# Interface mutations in a nanobody designed against a Duganella killer protein

The target is the plasmid maintenance system killer protein from Duganella, and the sequence used may represent one domain of it. The binding site is largely helical and presents basic, acidic and hydrophobic side chains.

Target sequence: MSFQAKEIRHKGLQRFWNSAGKDTSGISASKAKVTRAILVHLHTARSLDDLRGGLGVSKNFKQLSGHACRYSIEVNANWRITFDCADPHSGELTNIDLEDLHRRGGAKRH

Starting binder, a 114-residue nanobody (VHH): QVQLVESGGGLVQAEGSLRLSCLVSGDTIEDNPIGWYRQAPGKQREFVARILSNGYINYADSVRGRFTISKDNSKKTLYLQMGSLQPEDTAVYYCRLWDFLSYWGQGTQVTVSS

Predicted structure:
């Protein structure tokens, strides 16, 4: 599996990736190490199962309720990285985002 | 800045064993995937083995069952134990750390004679 930088929808996260971790202006510097590890694993995993194994329970890797192919990985108690994976065995990841978890259940509050 | 230094290459007879080491300086290796590639004369560089941050391991089919990858986070060292070596395993072996930009070592020569 891999992704192209253009699939990172969060502009701060995209700058972080494109700058090789040097530009943390759009993410918290305290999150930089964990965010780096997650993005590198997303870019290097061979399949969704490899990604789940590599990031595991400590990152709360899960499929999002109500979505057939969207997943989340926790950065910390407040933030998660989300992405689409249409082919769990070899597919390219799309719609990569950084989302706020300030409320339980996290998604889609107005 | 991260530097990778391979060692342990050399000349070995077929069916022999060899252990490669890769010392990582600069940062810790526990949070990043790290692994081995090799390049035989006249061929493209090919994947050999990788260990992920949580200990998940991938092997190329050609080395599965003969090679064992491991790491020691306290020593910042990656290992490749190579057993049942064949002439086809002759190559320069490279350590790779996956980050935003991958880091590569200089390589260590492994030569397996028949």
């Amino acid at each position: 599996m891999s992704f192209q930088a253009k699939e990172i929808r969060h502009k701060g996260l995209q700058r972080f990736w494109n700058s090789a971790g040097k530009d943390t202006s759009g993410i918290s510097a305290s999150k930089a190490k964990v965010t780096r590890a997650i993005l590198v694993h997303l870019h290097t995993a061979r399949s969704l199962d490899d990604l789940r194994g590599g990031l595991g329970v400590s990152k709360n890797f899960k499929q999002l309720s109500g979505h057939a192919c969207r997943y989340s990985i926790e950065v910390n108690a407040n933030w998660r990285i989300t992405f689409d994976c249409a082919d769990p065995h070899s597919g390219e990841l799309t719609n990569i985002d950084l989302e706020d978890l300030h409320r339980r259940g996290g998604a889609k509050r107005h | 800045q991260v530097q990778l230094v391979e060692s342990g290459g050399g000349l070995v007879q077929a069916e022999g064993s060899l252990r490669l080491s890769c010392l990582v300086s600069g940062d810790t290796i526990e949070d990043n995937p790290i692994g081995w590639y090799r390049q035989a004369p006249g061929k493209q560089r090919e994947f050999v083995a990788r260990i992920l941050s949580n200990g998940y391991i991938n092997y190329a089919d050609s080395v599965r069952g003969r090679f064992t990858i491991s790491k020691d986070n306290s020593k910042k060292t990656l290992y490749l134990q190579m057993g049942s070596l064949q002439p086809e395993d002759t190559a320069v072996y490279y350590c790779r750390l996956w980050d935003f930009l991958s880091y590569w070592g200089q390589g260590t020569q492994v030569t397996v004679s028949s």

All structures and binding effects are computed predictions and may differ from what experiments would measure. Numbering is sequential along each chain and follows no antibody scheme.

In the starting model, the binder's CDR1 loop meets target Lys33 and Val40, CDR2 lies along target residues from His41 to Gly54, and CDR3 reaches target Phe16, Trp17 and Arg36. Each trial is made on, and compared with, the best design so far, called the baseline.

## CDR2 near target Gly53

In trial 1, with binder Tyr56 to Arg introduced, predicted affinity for the target rises sharply. The tyrosine rests against target Gly53, whereas the arginine lies along target Asp49 and Asp50, hydrogen bonding to the backbone of the former and forming a salt bridge with the latter. A cationic hydrogen bond donor plausibly suits this acidic patch better. Elsewhere, the binder gains packing against target Arg36 and Thr44, while its Asp31 loses a salt bridge to target Lys33. Arg56 is carried forward.

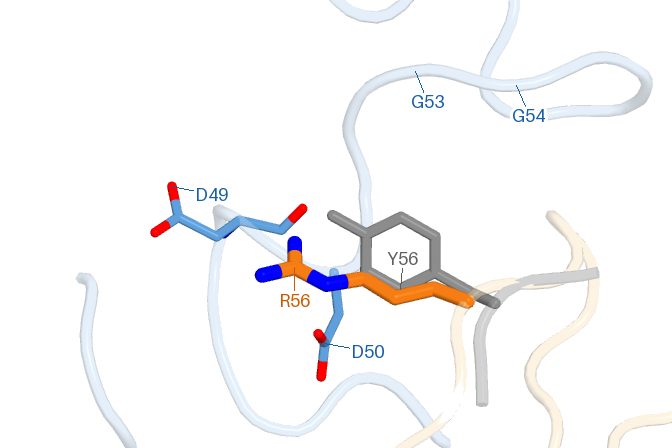
Binder Tyr56 to Arg beside target Asp49, Asp50 and Gly53, with the old side chain gray, the new one orange and target residues blue. Dashes in these pictures mark polar contacts in a single prediction; the text counts only contacts that most of the models share.

## CDR3 and CDR1 at the basic helix

In trial 2, with binder Asp99 to Asn, modelled affinity falls steeply. The aspartate forms a salt bridge with target Arg36, and with the similarly sized but neutral amide, no reliable binding arrangement emerges. This baseline appears to depend on the charge pair.

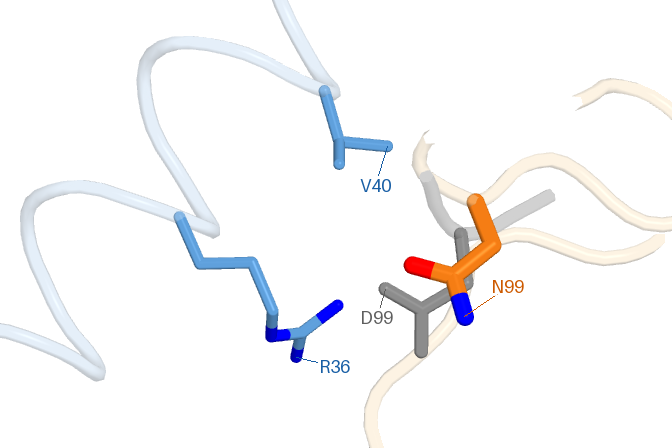
Binder Asp99 to Asn, with target Arg36 and Val40.

The computed result for trial 3, binder Asp99 to Met, is much weaker binding. Methionine offers a flexible hydrophobic chain but cannot replace the salt bridge to target Arg36, and the bound geometry becomes uncertain.

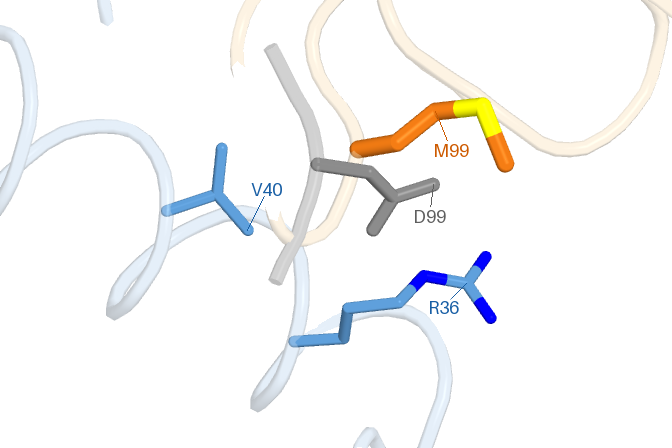
Binder Asp99 to Met, with target Arg36 and Val40.

For binder Asp99 to Gly in trial 4, the predicted verdict is greatly worsened binding. Glycine leaves no side chain to pair with target Arg36 and may also loosen the loop. The binder cannot be placed reliably, and the baseline keeps Asp99.

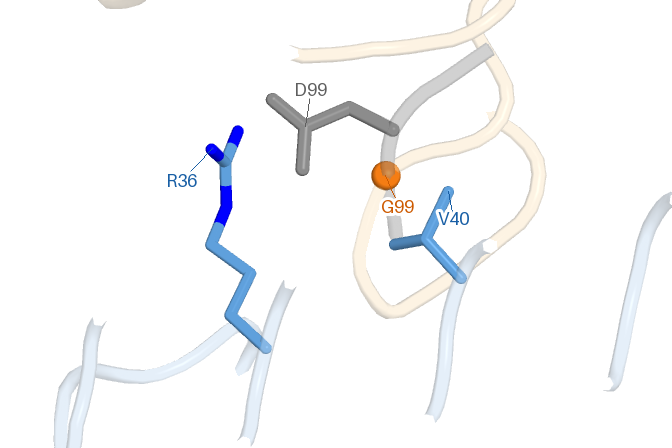
Binder Asp99 to Gly, with target Arg36 and Val40.

Introduced into the baseline in trial 5, binder Asp31 to Leu produces a predicted gain in binding. The aspartate has no persistent contact in this baseline, while leucine packs against target Lys33, probably using the hydrocarbon part of the lysine. Among other shifts, binder Asp27 and Arg50 gain salt bridges to target Lys33 and Asp50, respectively, and binder Ile29 leaves target Arg36. Leu31 is retained.

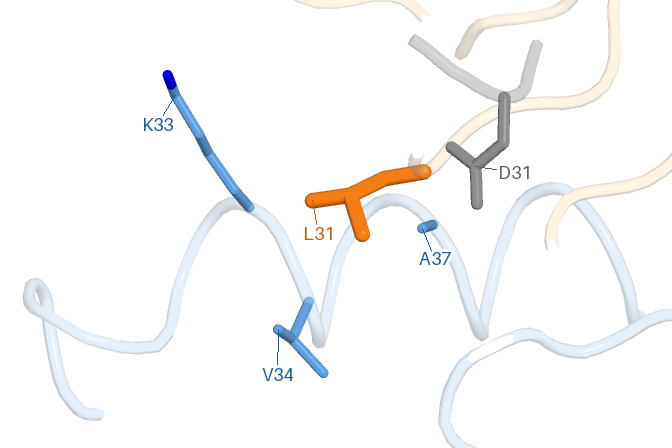
Binder Asp31 to Leu, with target Lys33, Val34 and Ala37.

According to the model, binder Asp99 to Asn, repeated in trial 6 with Leu31 present, probably lowers affinity by a wide margin. Here the aspartate both packs and pairs with target Arg36, and the amide again yields no dependable complex. The charge still seems to be needed, and Asp99 stays.

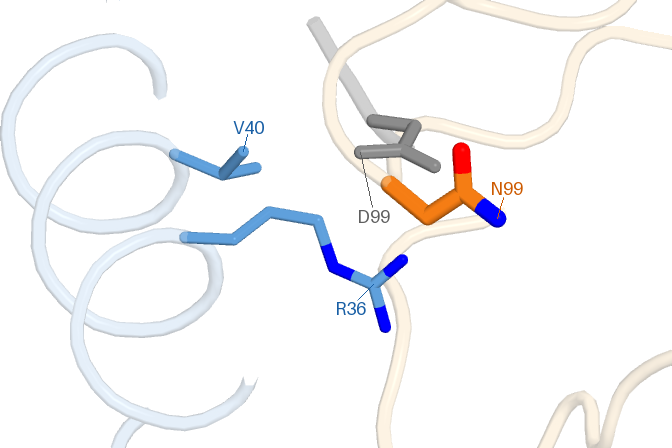
Binder Asp99 to Asn, with target Arg36 and Val40.

## CDR2 along target Thr44 to Gly54

In trial 7, with binder Gly55 to Thr introduced, predicted affinity rises. The glycine has no stable contact and the threonine only grazes target Gly53, so direct contact explains little. The effect may be indirect: binder Leu31 gains packing on target Ala37 and a backbone hydrogen bond to target His41, and binder Leu52 moves from target Gly54 to Asp50. Binder Asp27 and Ser53 lose their links to target Lys33 and His41, respectively. Thr55 joins the baseline.

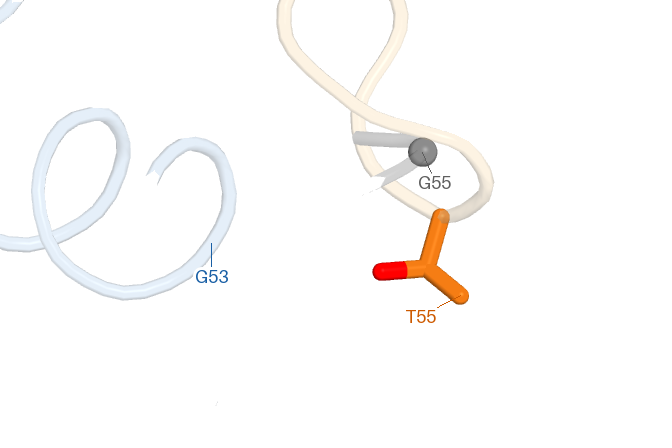
Binder Gly55 to Thr, with target Gly53.

With binder Leu52 to Val in trial 8, expected affinity drops substantially. Leucine lies against target Asp50, whereas the shorter, β-branched valine meets target Gly54. Binder Arg50 and Asn58 lose their hydrogen bonds to target Thr44 and Asp50, and binder Arg56 no longer packs against target Asp49. Leucine may therefore help seat the surrounding loop, and it is kept.

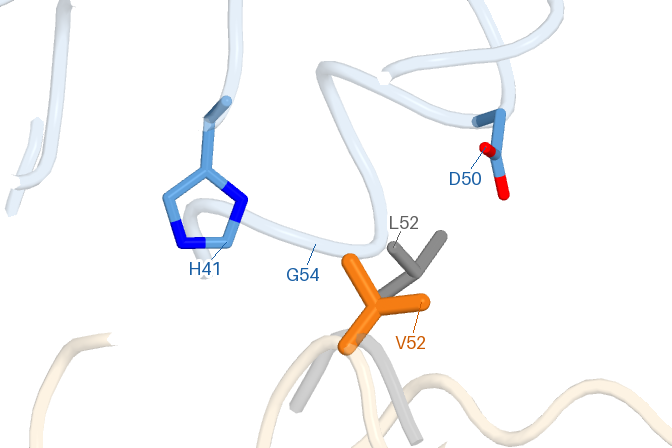
Binder Leu52 to Val, with target His41, Asp50 and Gly54.

For trial 9, binder Ser53 to Asp, the computation gives far weaker binding. Both residues touch target Gly54, but only serine hydrogen bonds to the backbone of target Gly53. The likely cost is that a small hydroxyl donor gives way to a carboxylate, which cannot donate and is difficult to desolvate. Ser53 remains.

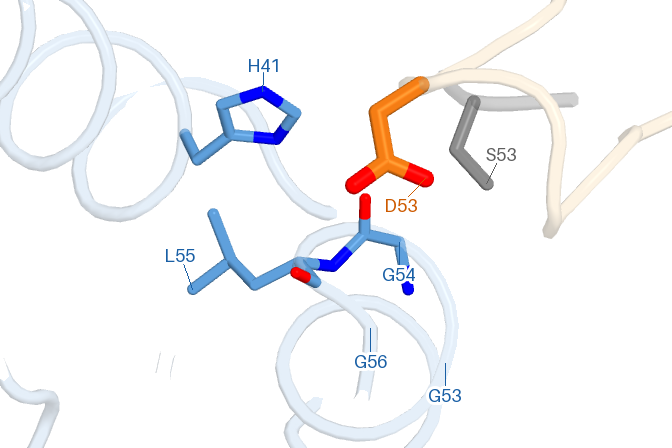
Binder Ser53 to Asp, with target His41, Gly53 and Gly54.

The modelled verdict on binder Arg50 to Ile, in trial 10, is severely worsened binding. Arginine hydrogen bonds to the backbone of target Thr44, a residue that isoleucine scarcely reaches. Binder Phe100 also loses packing on target Leu39 and Val40. The reach and hydrogen bonding of Arg50 apparently outweigh its proximity to the positive charge of target Arg46, and the mutation is discarded.

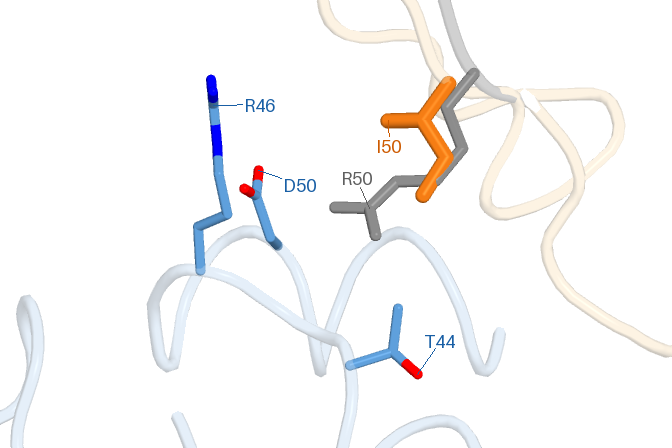
Binder Arg50 to Ile, with target Thr44, Arg46 and Asp50.

Placed in the baseline in trial 11, binder Asn58 to Arg produces a large loss in predicted binding. Asparagine rests on target Arg46 and hydrogen bonds to target Asp50. Arginine keeps that packing and forms a salt bridge with Asp50, but brings its charge close to Arg46. Repulsion or added bulk may outweigh the new ion pair, and Asn58 is kept.

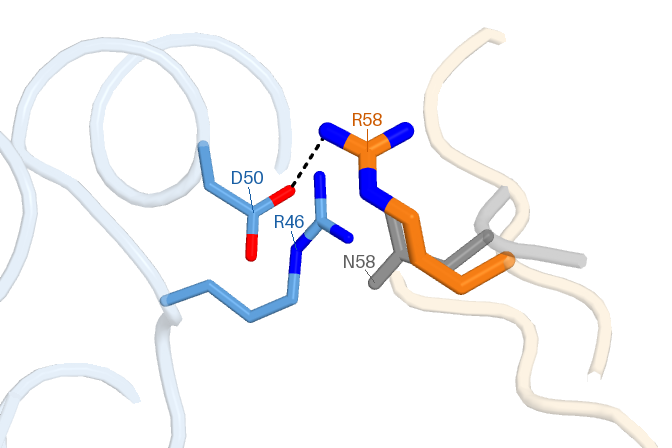
Binder Asn58 to Arg, with target Arg46 and Asp50.

## Around target Lys33 and Arg36

In trial 12, the model indicates that binder Leu31 to Arg probably reduces affinity greatly. Arginine still contacts target Lys33, but now sets like charges together. It also lacks the leucine's packing on target Ala37 and backbone hydrogen bond to target His41. Since leucine outperforms both charged residues tried, this position seems to prefer a nonpolar side chain, and Leu31 stays.

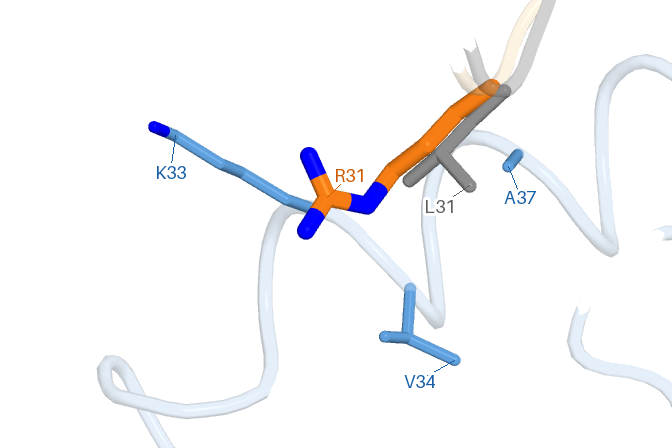
Binder Leu31 to Arg, with target Lys33, Val34 and Ala37.

In trial 13, with binder Asp99 to Asn introduced into the current baseline, predicted affinity increases. Asparagine packs against target Arg36 in place of the salt bridge, and binder Asp27 now pairs with that arginine. Binder Asn32 gains contact with target Ala37, although the binder loses packing on target Leu39 and Val40. Asn99 is carried forward.

The same mutation is strongly unfavorable in the predictions for trials 2 and 6, and the only sequence difference from trial 6 is binder Thr55. That residue may favor an arrangement in which Asp27 can take over the charge pairing, so a result at one position need not hold after another loop changes.

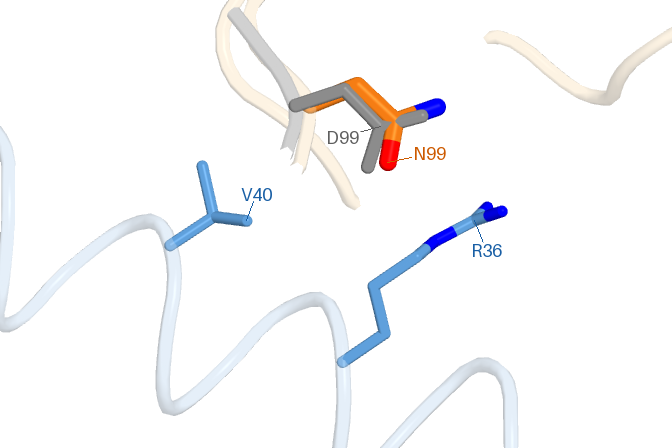
Binder Asp99 to Asn, with target Arg36 and Val40.

## The acidic patch, helix face and aromatic patch

With binder Arg56 to Lys in trial 14, computed affinity stays about where it was. Arginine forms salt bridges with target Asp49 and Asp50 and hydrogen bonds to the Asp49 backbone. Of these bonds, lysine keeps only the Asp49 salt bridge, while packing against both aspartates and target Gly53. Binder Arg50 picks up a salt bridge to target Asp50, which may compensate. The baseline keeps Arg56.

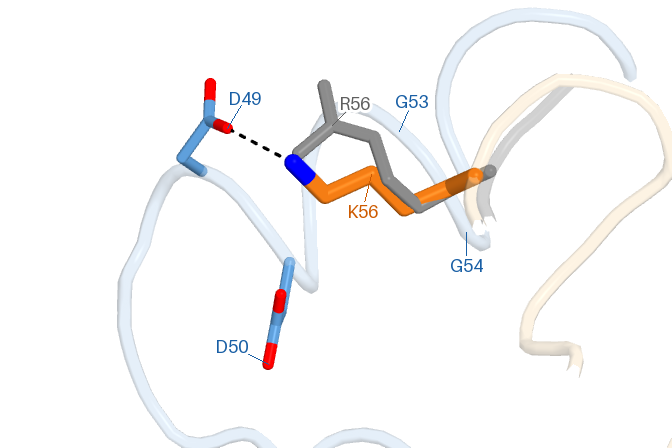
Binder Arg56 to Lys, with target Asp49, Asp50 and Gly53.

The calculation for trial 15, binder Asn32 to Arg, gives much weaker binding. Asparagine sits against target Ala37, whereas the arginine variant has no trustworthy bound structure. A long cation may fit poorly beside the target's basic helix, though there are no contacts to confirm this. Asn32 is retained.

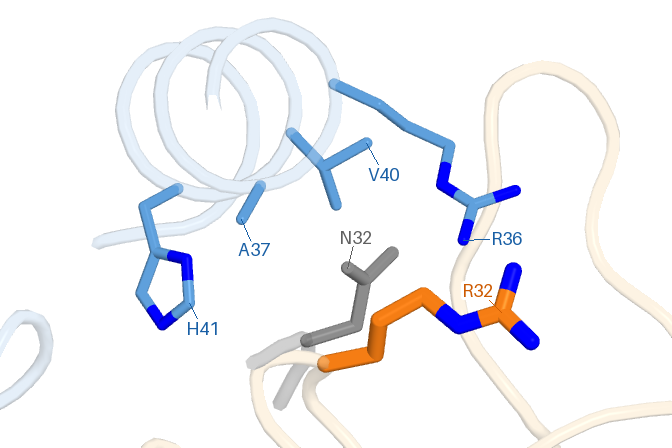
Binder Asn32 to Arg, with target Arg36, Ala37, Val40 and His41.

For binder Phe100 to Ser in trial 16, binding is predicted to be far worse. The phenyl ring nestles against target Phe16, Trp17, Ala20, Gly21 and Arg36, and with serine the binder's placement is unresolved. A small polar group presumably cannot cover this largely hydrophobic surface. Phe100 stays.

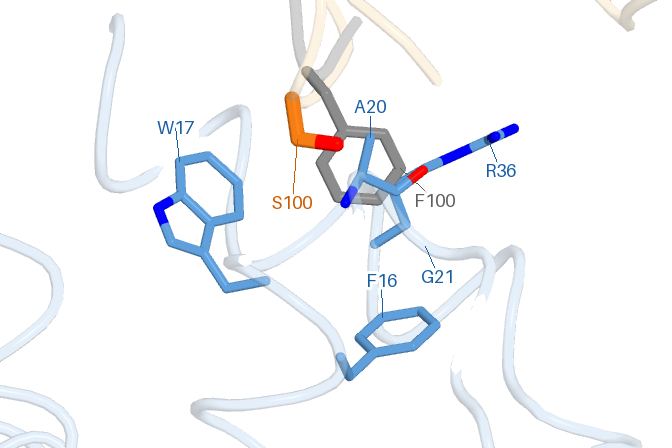
Binder Phe100 to Ser, with target Phe16, Trp17, Ala20, Gly21 and Arg36.

Introduced together into the baseline in trial 17, binder Arg56 to His and Asn99 to Ser produce a gain in modelled binding. Histidine gives up the arginine's salt bridges but packs against target Asp49, Asp50 and Gly53 and hydrogen bonds to Asp50. Serine only brushes target Arg36 and Val40, where asparagine packs against Arg36. Binder Arg50 gains a salt bridge to target Asp50, as it does in trial 14 without net benefit. Neither mutation is tested alone, so the gain cannot be assigned to either. Both are kept.

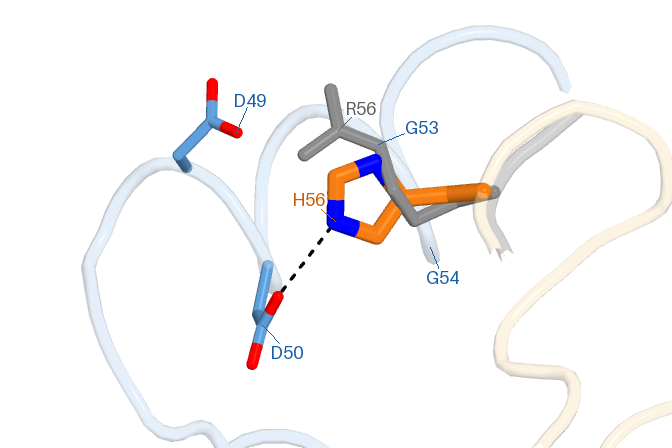
Binder Arg56 to His, with target Asp49, Asp50 and Gly53.

## The assembled interface

The best design overall comes from trial 17 and is predicted to bind far better than the starting nanobody, with a confidently modelled interface. Its net mutations are Asp31 to Leu, Gly55 to Thr, Tyr56 to His and Asp99 to Ser.

Final binder sequence: QVQLVESGGGLVQAEGSLRLSCLVSGDTIELNPIGWYRQAPGKQREFVARILSNTHINYADSVRGRFTISKDNSKKTLYLQMGSLQPEDTAVYYCRLWSFLSYWGQGTQVTVSS

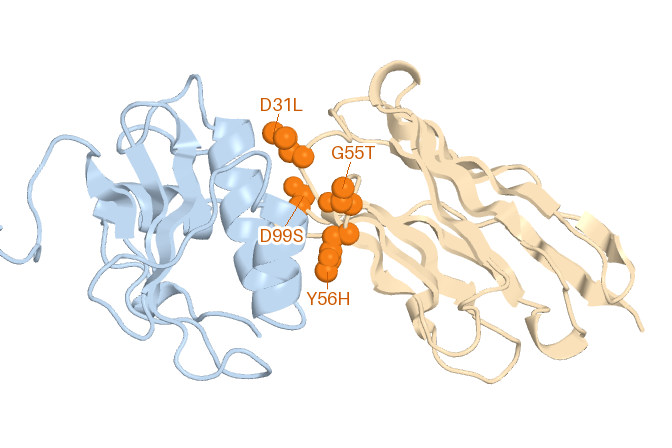
The whole final complex, with the target pale blue, the binder pale orange and side chains that differ from the start shown as orange spheres.

The predictions favor a large hydrophobic side chain, here phenylalanine, at binder position 100 against target Phe16 and Trp17. Binder Trp98 packs against target Thr44 but is never varied. Along the target's basic helix, they favor nonpolar Leu31 and compact, neutral Asn32 in the binder, together with an acidic partner for target Arg36. Binder Asp99 or Asp27 can supply that charge, and a neutral residue at position 99 is favored only in designs where Asp27 does so.

In binder CDR2, the predictions favor Arg50 and Ser53 for hydrogen bonds to the target backbone, Leu52 for packing, and Thr55, probably for an indirect effect. Position 56 suits a side chain that can hydrogen bond or pair with target Asp49 or Asp50, as arginine, lysine and histidine do, while position 58 suits a neutral amide between target Arg46 and Asp50. The predictions disfavor arginine at binder positions 31, 32 and 58, aspartate at 53, the smaller side chains tried at 50, 52 and 100, and leaving target Arg36 without an acidic partner.